The target is the ATP-dependent Clp protease adapter protein ClpS from Verrucomicrobiota.

Target sequence: MAFDNASSTLSSPLLEEKTELDEQLGTPWKVIVLNDPVNLMNYVVMVFKKVFGYNDTKATKHMMEVHEQGKSVLWVGEREQAENYAYQLQRWRLQTILEKDD

Starting nanobody, numbered sequentially along the chain: EVQLVESGGGVVQPGGSLRLSCAASGSISGVIAMAWYRQAPGKQRELVALIVRDGDTWSADSVKGRFTISRVNAKDTVYLQMNSLRPEDTALYYCYMFLNRGGRYTSYWGQGTLVTVSS

The two are predicted to dock like this:
């Protein structure tokens, strides 16, 4: 799982029960992919298309953001779905973090 | 090496139109995407629109319906048609090309052309 120290993305088990209602109604979560060695760019585009269903143009846009800015926000939404996307991206070996969208 | 030269920037009133042009010199074989970025004073540089090799386009929500990216034969020239301009579109506009040459990804940037939207 993509766990972090940049925001209060608490480990999923710690917060599952106590704050679920507040988090479902409150702050969305950003799924962020970090830069990786250049030779994986074709692979990165393929992963974005498979995980998010993005067309070639949108996947290329996100890959350009990773290349140029070191990271890209791939998706924003509910905590549980963001965790699911982060899990999938990590299974594809992409460096992935979650952040609260404050 | 690729050199990108933008033109078409200037001062225009709100509601007006401008067409930016970007001419590439050098070999553009392996081009994946051509794009326009902009950077407004005090803000981060942002992607405005892109066009991929097969002609499909994407544009940022803030300009969707107002700005159109296009290119002309041989893929040496890319345009940004800007309509219904607003003061918040004031920025330095950069041409950008992203290429894959033998498995190496390389980006090229123009010097920028200034667009000012004010009365």
């Amino acid at each position: 799982m993509a766990f972090d120290n940049a925001s209060s993305t608490l480990s999923s088990p710690l917060l599952e029960e106590k704050t679920e209602l507040d988090e479902q109604l409150g702050t969305p979560w950003k799924v962020i992919v970090l830069n990786d060695p250049v030779n994986l760019m074709n692979y990165v585009v393929m992963v974005f298309k498979k995980v998010f269903g993005y067309n070639d143009t949108k996947a290329t846009k996100h890959m350009m953001e990773v290349h140029e800015q070191g990271k890209s926000v791939l998706w924003v939404g509910e905590r549980e779905q963001a965790e699911n996307y982060a899990y999938q991206l990590q299974r594809w070996r992409l460096q992935t973090i979650l952040e609260k969208d404050d | 090496e690729v050199q990108l030269v933008e033109s078409g920037g200037g001062v225009v009133q709100p509601g007006g139109s401008l067409r930016l042009s970007c001419a590439a010199s050098g070999s553009i074989s392996g081009v994946i995407a051509m794009a326009w970025y902009r950077q407004a004073p005090g803000k981060q540089r942002e992607l405005v629109a892109l066009i991929v090799r097969d002609g499909d386009t994407w544009s940022a929500d803030s300009v969707k319906g107002r700005f159109t990216i296009s290119r002309v034969n041989a893929k040496d020239t890319v345009y940004l048609q800007m309509n219904s301009l607003r003061p918040e579109d004031t920025a330095l506009y950069y041409c950008y090309m992203f290429l894959n040459r033998g498995g190496r990804y390389t980006s090229y940037w123009g010097q920028g052309t200034l667009v000012t939207v004010s009365s």

All structures and changes in binding described here are predictions, not measurements.

The first variant, L50E+F98V, ranks far below the starting design. Originally, the binder's L50 in CDR2 lies against target T57, K61 and M64, and its F98 in CDR3 against target M63, M64 and H67. The variant cannot be placed reliably on ClpS. A carboxylate beside methionine and the loss of a large ring could each spoil nonpolar packing, but their effects cannot be separated here.

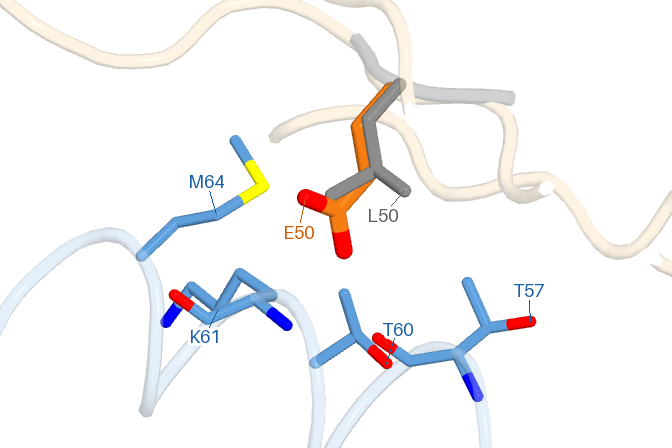
L50E, laid onto the earlier design's pose, with the old side chain in gray, the new one in orange and target T57, T60, K61 and M64 in blue. The close-ups each come from a single predicted structure, whose polar contacts are dashed; the description keeps to bonds found in a majority of the models.

D54S, in CDR2, scores above the starting design and becomes the running best. Neither aspartate nor serine keeps a steady contact with the target, and elsewhere binder F98 loses its contact with target M64. The contacts do not explain the gain.

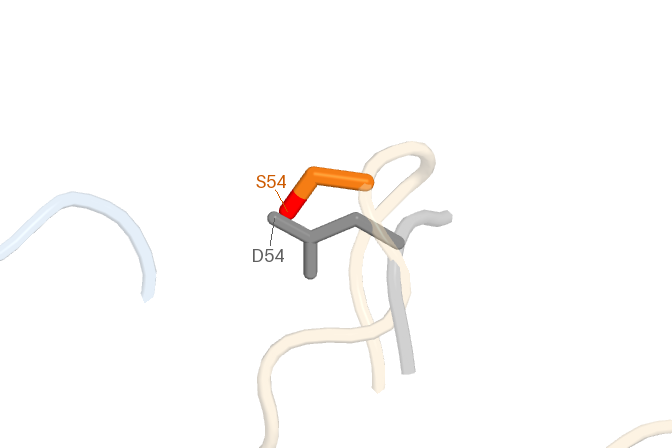
D54S, with no target residue near enough to be drawn.

With V52S+Y96A, the modelled interaction gets much weaker. In the running best, the binder's V52 in CDR2 rests against target T57 and T60, while its Y96 in CDR3 touches target M64 and E68 and hydrogen-bonds to the latter. No dependable binding geometry emerges for the variant. Both edits remove nonpolar surface, and either could be responsible.

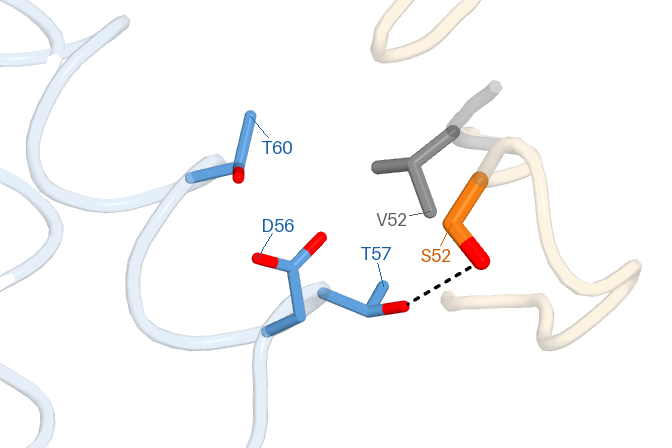
V52S beside target D56, T57 and T60.

A33Q, in CDR1, is predicted to be severely damaging. The alanine only grazes target T60 and M64, yet with glutamine the binder's placement becomes uncertain. A likely reading is that this spot has little room for a longer, polar side chain.

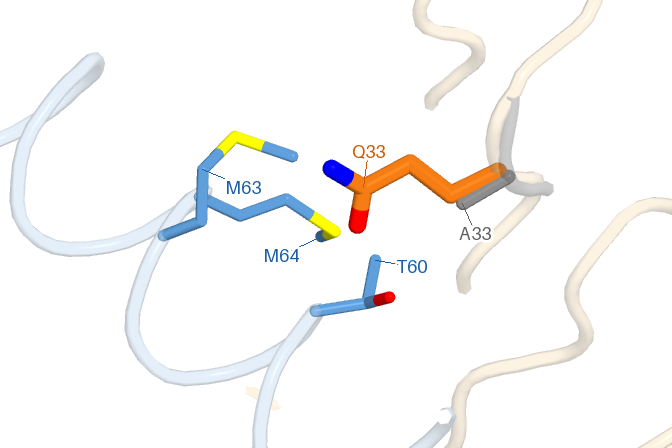
A33Q, superimposed on the earlier design's pose, with target T60, M63 and M64.

L50W+F98S comes out far behind in the prediction. It replaces the leucine that meets target T57, K61 and M64 and the phenylalanine that meets target M63 and H67, and it yields no trustworthy complex. Tryptophan may crowd the target helix or serine may leave a gap, and this variant alone cannot distinguish the two.

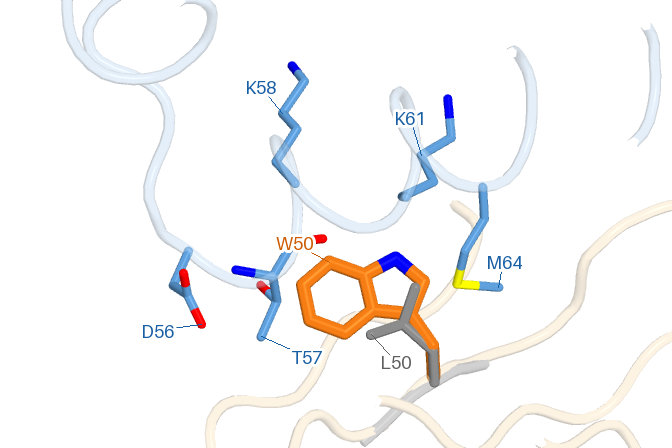
L50W, laid onto the earlier design's pose, with target D56, T57, K58, K61 and M64.

The binder edit D56E, in CDR2, ranks level with the running best and is not kept. Aspartate scarcely reaches target T57, whereas the longer glutamate settles against it but also brings its negative charge near the target's own D56. Added packing and repulsion may roughly cancel.

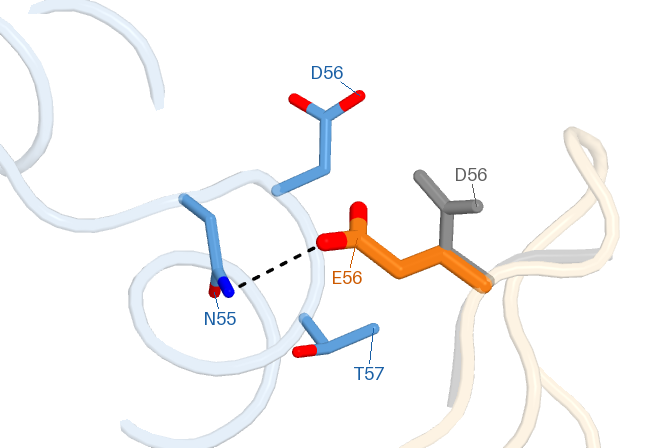
Binder D56E with target N55, D56 and T57.

F98S alone is predicted to be tolerated, leaving the running best unchanged. Serine gives up the ring's contacts with target M63 and H67. Meanwhile binder Y105 gains contact with M63, perhaps in compensation, although it loses its hydrogen bond to the backbone of target M41. The large loss with L50W+F98S therefore points to the tryptophan, alone or in combination with the serine.

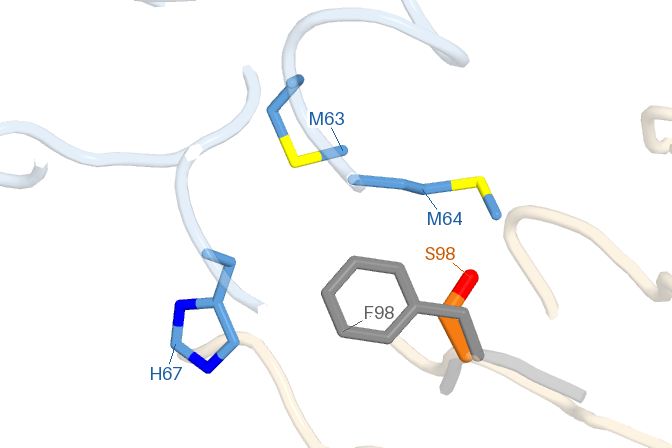
F98S with target M63, M64 and H67.

The binder edit T57Q, in CDR2, scores about the same as the running best and is not carried forward. Threonine and glutamine both just brush the target's T57, which suggests that this binder position contributes little to the interface.

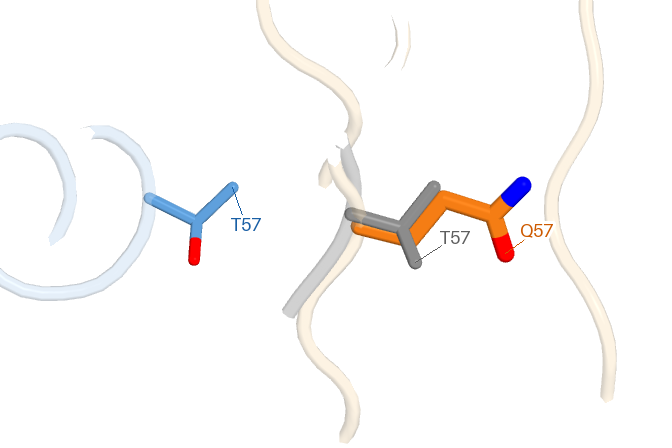
Binder T57Q near the target's T57.

A35I, in CDR1, ranks lower than the running best. Isoleucine presses against target M64, which alanine hardly reaches, and binder F98 gains contact with target M41 and M64. However, binder Y37, L47 and L50 all lose their contact with M64. The branched side chain seems to displace the methionine from a nonpolar cradle that already suits it, so that a new contact costs more than it brings.

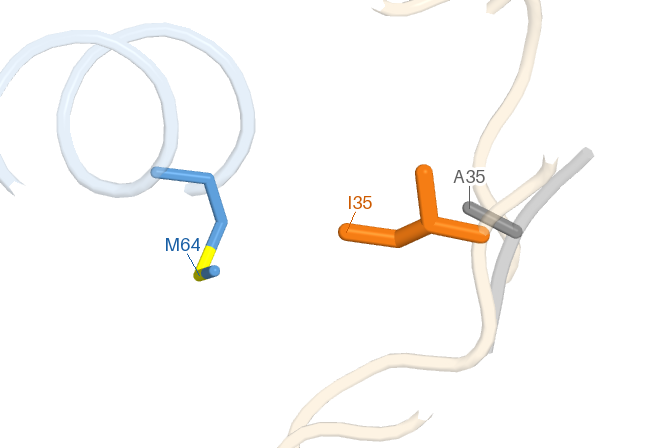
A35I with target M64.

Y105F, in CDR3, leaves the modelled interaction essentially unchanged and is not adopted. Tyrosine lies against target M41 and hydrogen-bonds to its backbone. Phenylalanine, lacking the hydroxyl, loses that bond but contacts target M41, N42 and M63, while binder F98 regains target M64. Broader packing plausibly makes up for the missing polar contact.

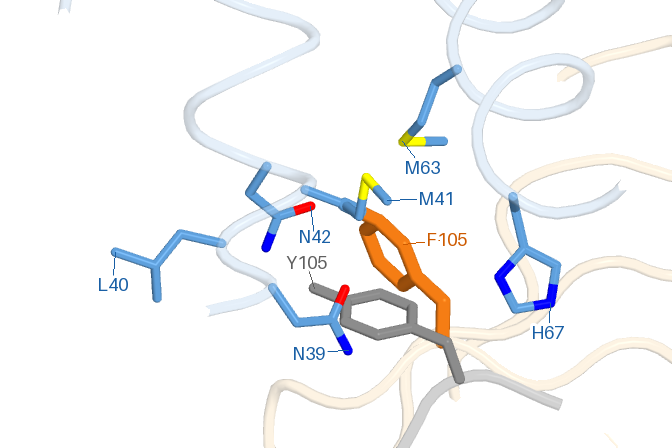
Y105F with target N39, L40, M41, N42, M63 and H67.

I32L+L50G scores far below the running best. The binder's I32, in CDR1, only skims target T60 and M63, whereas glycine at position 50 removes the entire side chain that meets target T57, K61 and M64. The variant has no reliable bound arrangement. Every replacement of L50 accompanies a large loss, suggesting that leucine's size and nonpolar character matter, although it is never edited alone.

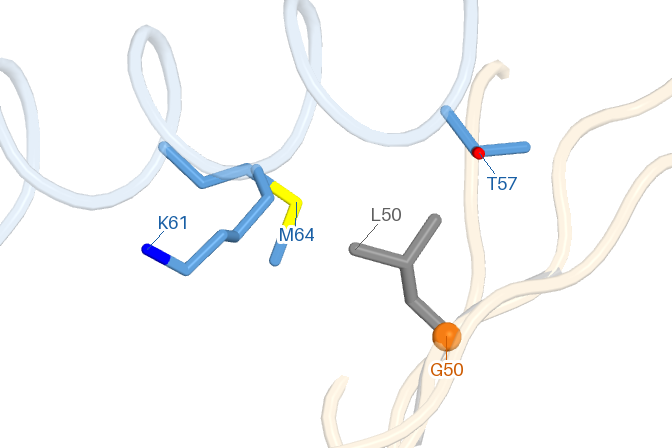
L50G, superimposed on the earlier design's pose, with target T57, K61 and M64.

W58Y, in CDR2, comes out even in the prediction, and the running best keeps its tryptophan. Either ring lies against target K61, although binder L47 loses contact with target M64 in the variant. Lysine offers a long hydrocarbon stem, which the smaller aromatic apparently covers well enough.

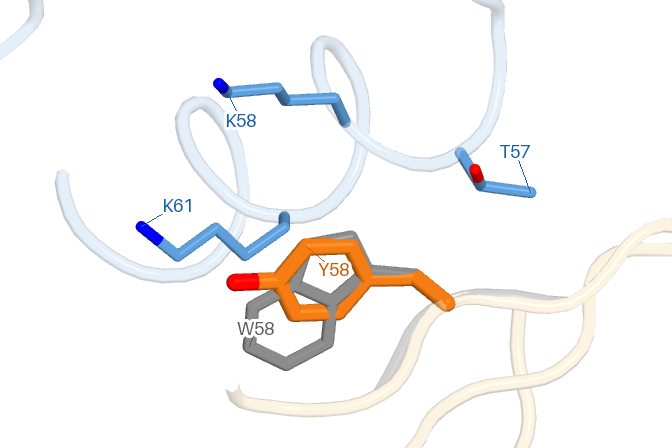
W58Y with target T57, K58 and K61.

Y105R is predicted to be advantageous and joins D54S in the running best. Where tyrosine hydrogen-bonds to the backbone of target M41, arginine reaches the backbone of D36 in the target loop, and it lies along target M63 and H67 as well as M41. Binder I32 and F98 also gain contact with target M41, and F98 with target M64. Arginine probably suits this site because its long stem can pack against the helices while its tip donates a hydrogen bond to a loop carbonyl.

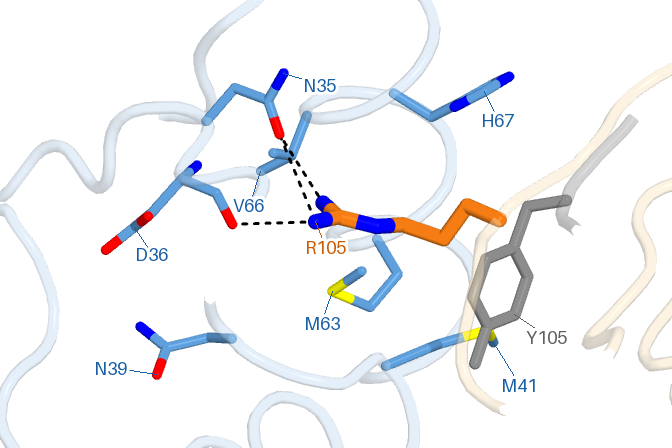
Y105R with target N35, D36, N39, M41, M63, V66 and H67.

V52Q ranks far lower than the new running best. Valine sits against target T57 and T60, whereas glutamine packs only against T57 and hydrogen-bonds to target D56, T57 and T60. Binder R105 gains a bond to the backbone of target N39 but loses target M63, and binder Y37 loses target M64. The new hydrogen bonds may fail to repay the lost packing and the cost of stripping water from an amide. Together with V52S+Y96A, this suggests a preference for a compact nonpolar residue at position 52.

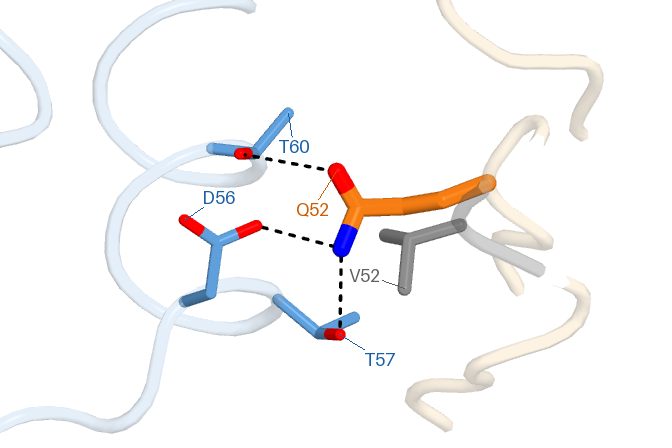
V52Q with target D56, T57 and T60.

With T106V, in CDR3, the modelled interaction gets stronger, and the edit is carried forward. Threonine and the similarly shaped valine both make only glancing contact with target H67, but binder N100 gains a hydrogen bond to target N42. The benefit may be indirect, arising from how CDR3 is held.

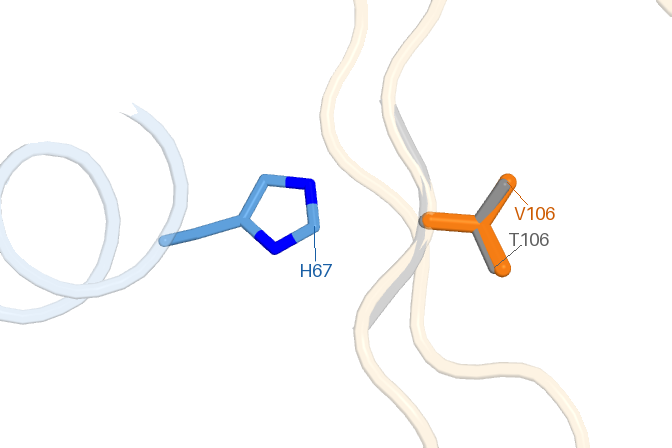
T106V near target H67.

The reversion R105Y comes out behind the running best. By this stage arginine hydrogen-bonds to target N35 and to the backbone of target D36 and N39. Tyrosine preserves the packing against target M41, M63 and H67, but bonds instead to the backbone of N39 and M41, and binder N100 loses its bond to target N42. Since the packing partners are the same, arginine's advantage seems to lie in its polar reach toward N35 and D36.

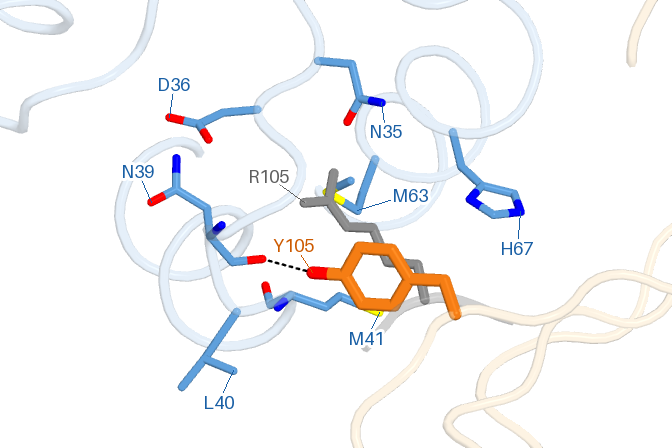
R105Y with target N35, D36, N39, L40, M41, M63 and H67.

G103I, in CDR3, is predicted to be damaging. The glycine backbone hydrogen-bonds to the backbone of target M41, whereas isoleucine makes no lasting contact. Binder N100 also loses its bond to target N42, and binder R105 its bonds to target N35 and D36. Glycine probably allows a backbone shape or close approach that a branched residue cannot, with consequences for its neighbours in the loop.

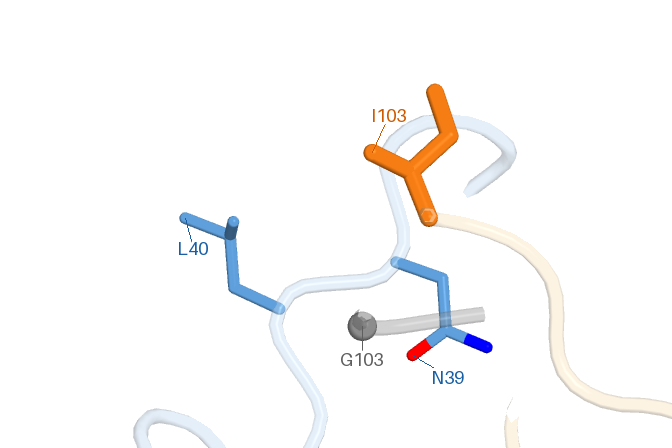
G103I with target N39 and L40.

Y96V+N100D scores above the running best, and both edits are kept. Valine gives up the tyrosine's contacts with target M64 and E68, including the hydrogen bond. At position 100, asparagine touches target M41 and bonds to N42, whereas aspartate lies against target L40 and M41 and bonds to the backbone of M41 and N42. A carboxylate is well suited to the exposed amide groups at the start of a helix, which may explain the gain, although neither edit is tested alone. Nearby, binder I32, F98 and R105 gain contact with target N42, E68 and L40, respectively, while F98 and R105 leave target M63 and R105 no longer packs against target H67.

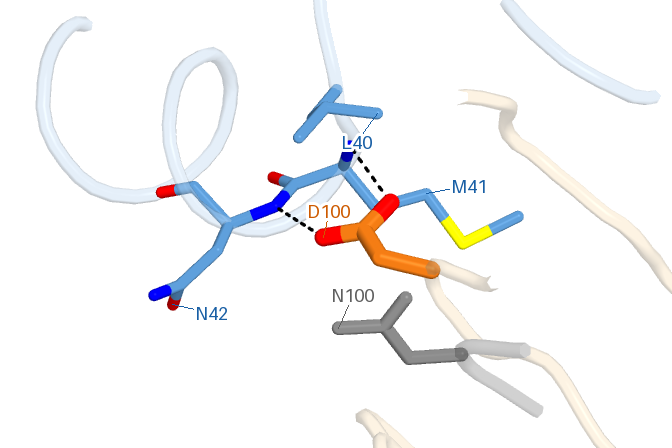
N100D with target L40, M41 and N42.

The best design overall carries D54S+Y96V+N100D+Y105R+T106V. It ranks far higher than the start, and its interface is predicted with confidence.

Final sequence: EVQLVESGGGVVQPGGSLRLSCAASGSISGVIAMAWYRQAPGKQRELVALIVRSGDTWSADSVKGRFTISRVNAKDTVYLQMNSLRPEDTALYYCVMFLDRGGRRVSYWGQGTLVTVSS

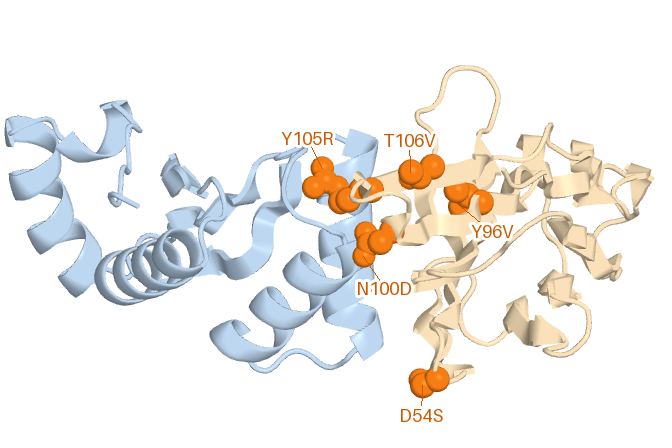
The whole final complex, with the target in pale blue, the binder in pale orange and the side chains that differ from the start as orange spheres.

The predictions favor a binder that covers the ClpS helix bearing T57, T60, K61 and M64 with closely fitted nonpolar side chains. On the binder, this means leucine at 50, compact valine at 52 and an aromatic ring at 58, with framework Y37 and L47 helping to enclose target M64 and small alanines at 33 and 35 leaving room. Further along that helix, target E68 forms a salt bridge with binder R45, hydrogen-bonds to binder S107 and rests against binder W109. The binder's rings at 96 and 98 appear less essential than their contacts suggest, since each can be lost in at least one setting.

Along the target stretch from N35 to N42, the predictions favor hydrogen bonds from CDR3, especially to the backbone. The preferred binder has a long donor, arginine, at 105, glycine at 103 and valine at 106, with an acceptor, aspartate, at 100 alongside valine at 96. They disfavor added bulk at binder positions 33, 35 and 103, polar residues at 52 and, on the evidence of paired edits, replacement of L50. New contacts tend not to help when they come at the expense of the nonpolar cradle that binder Y37, L47 and L50 form around target M64.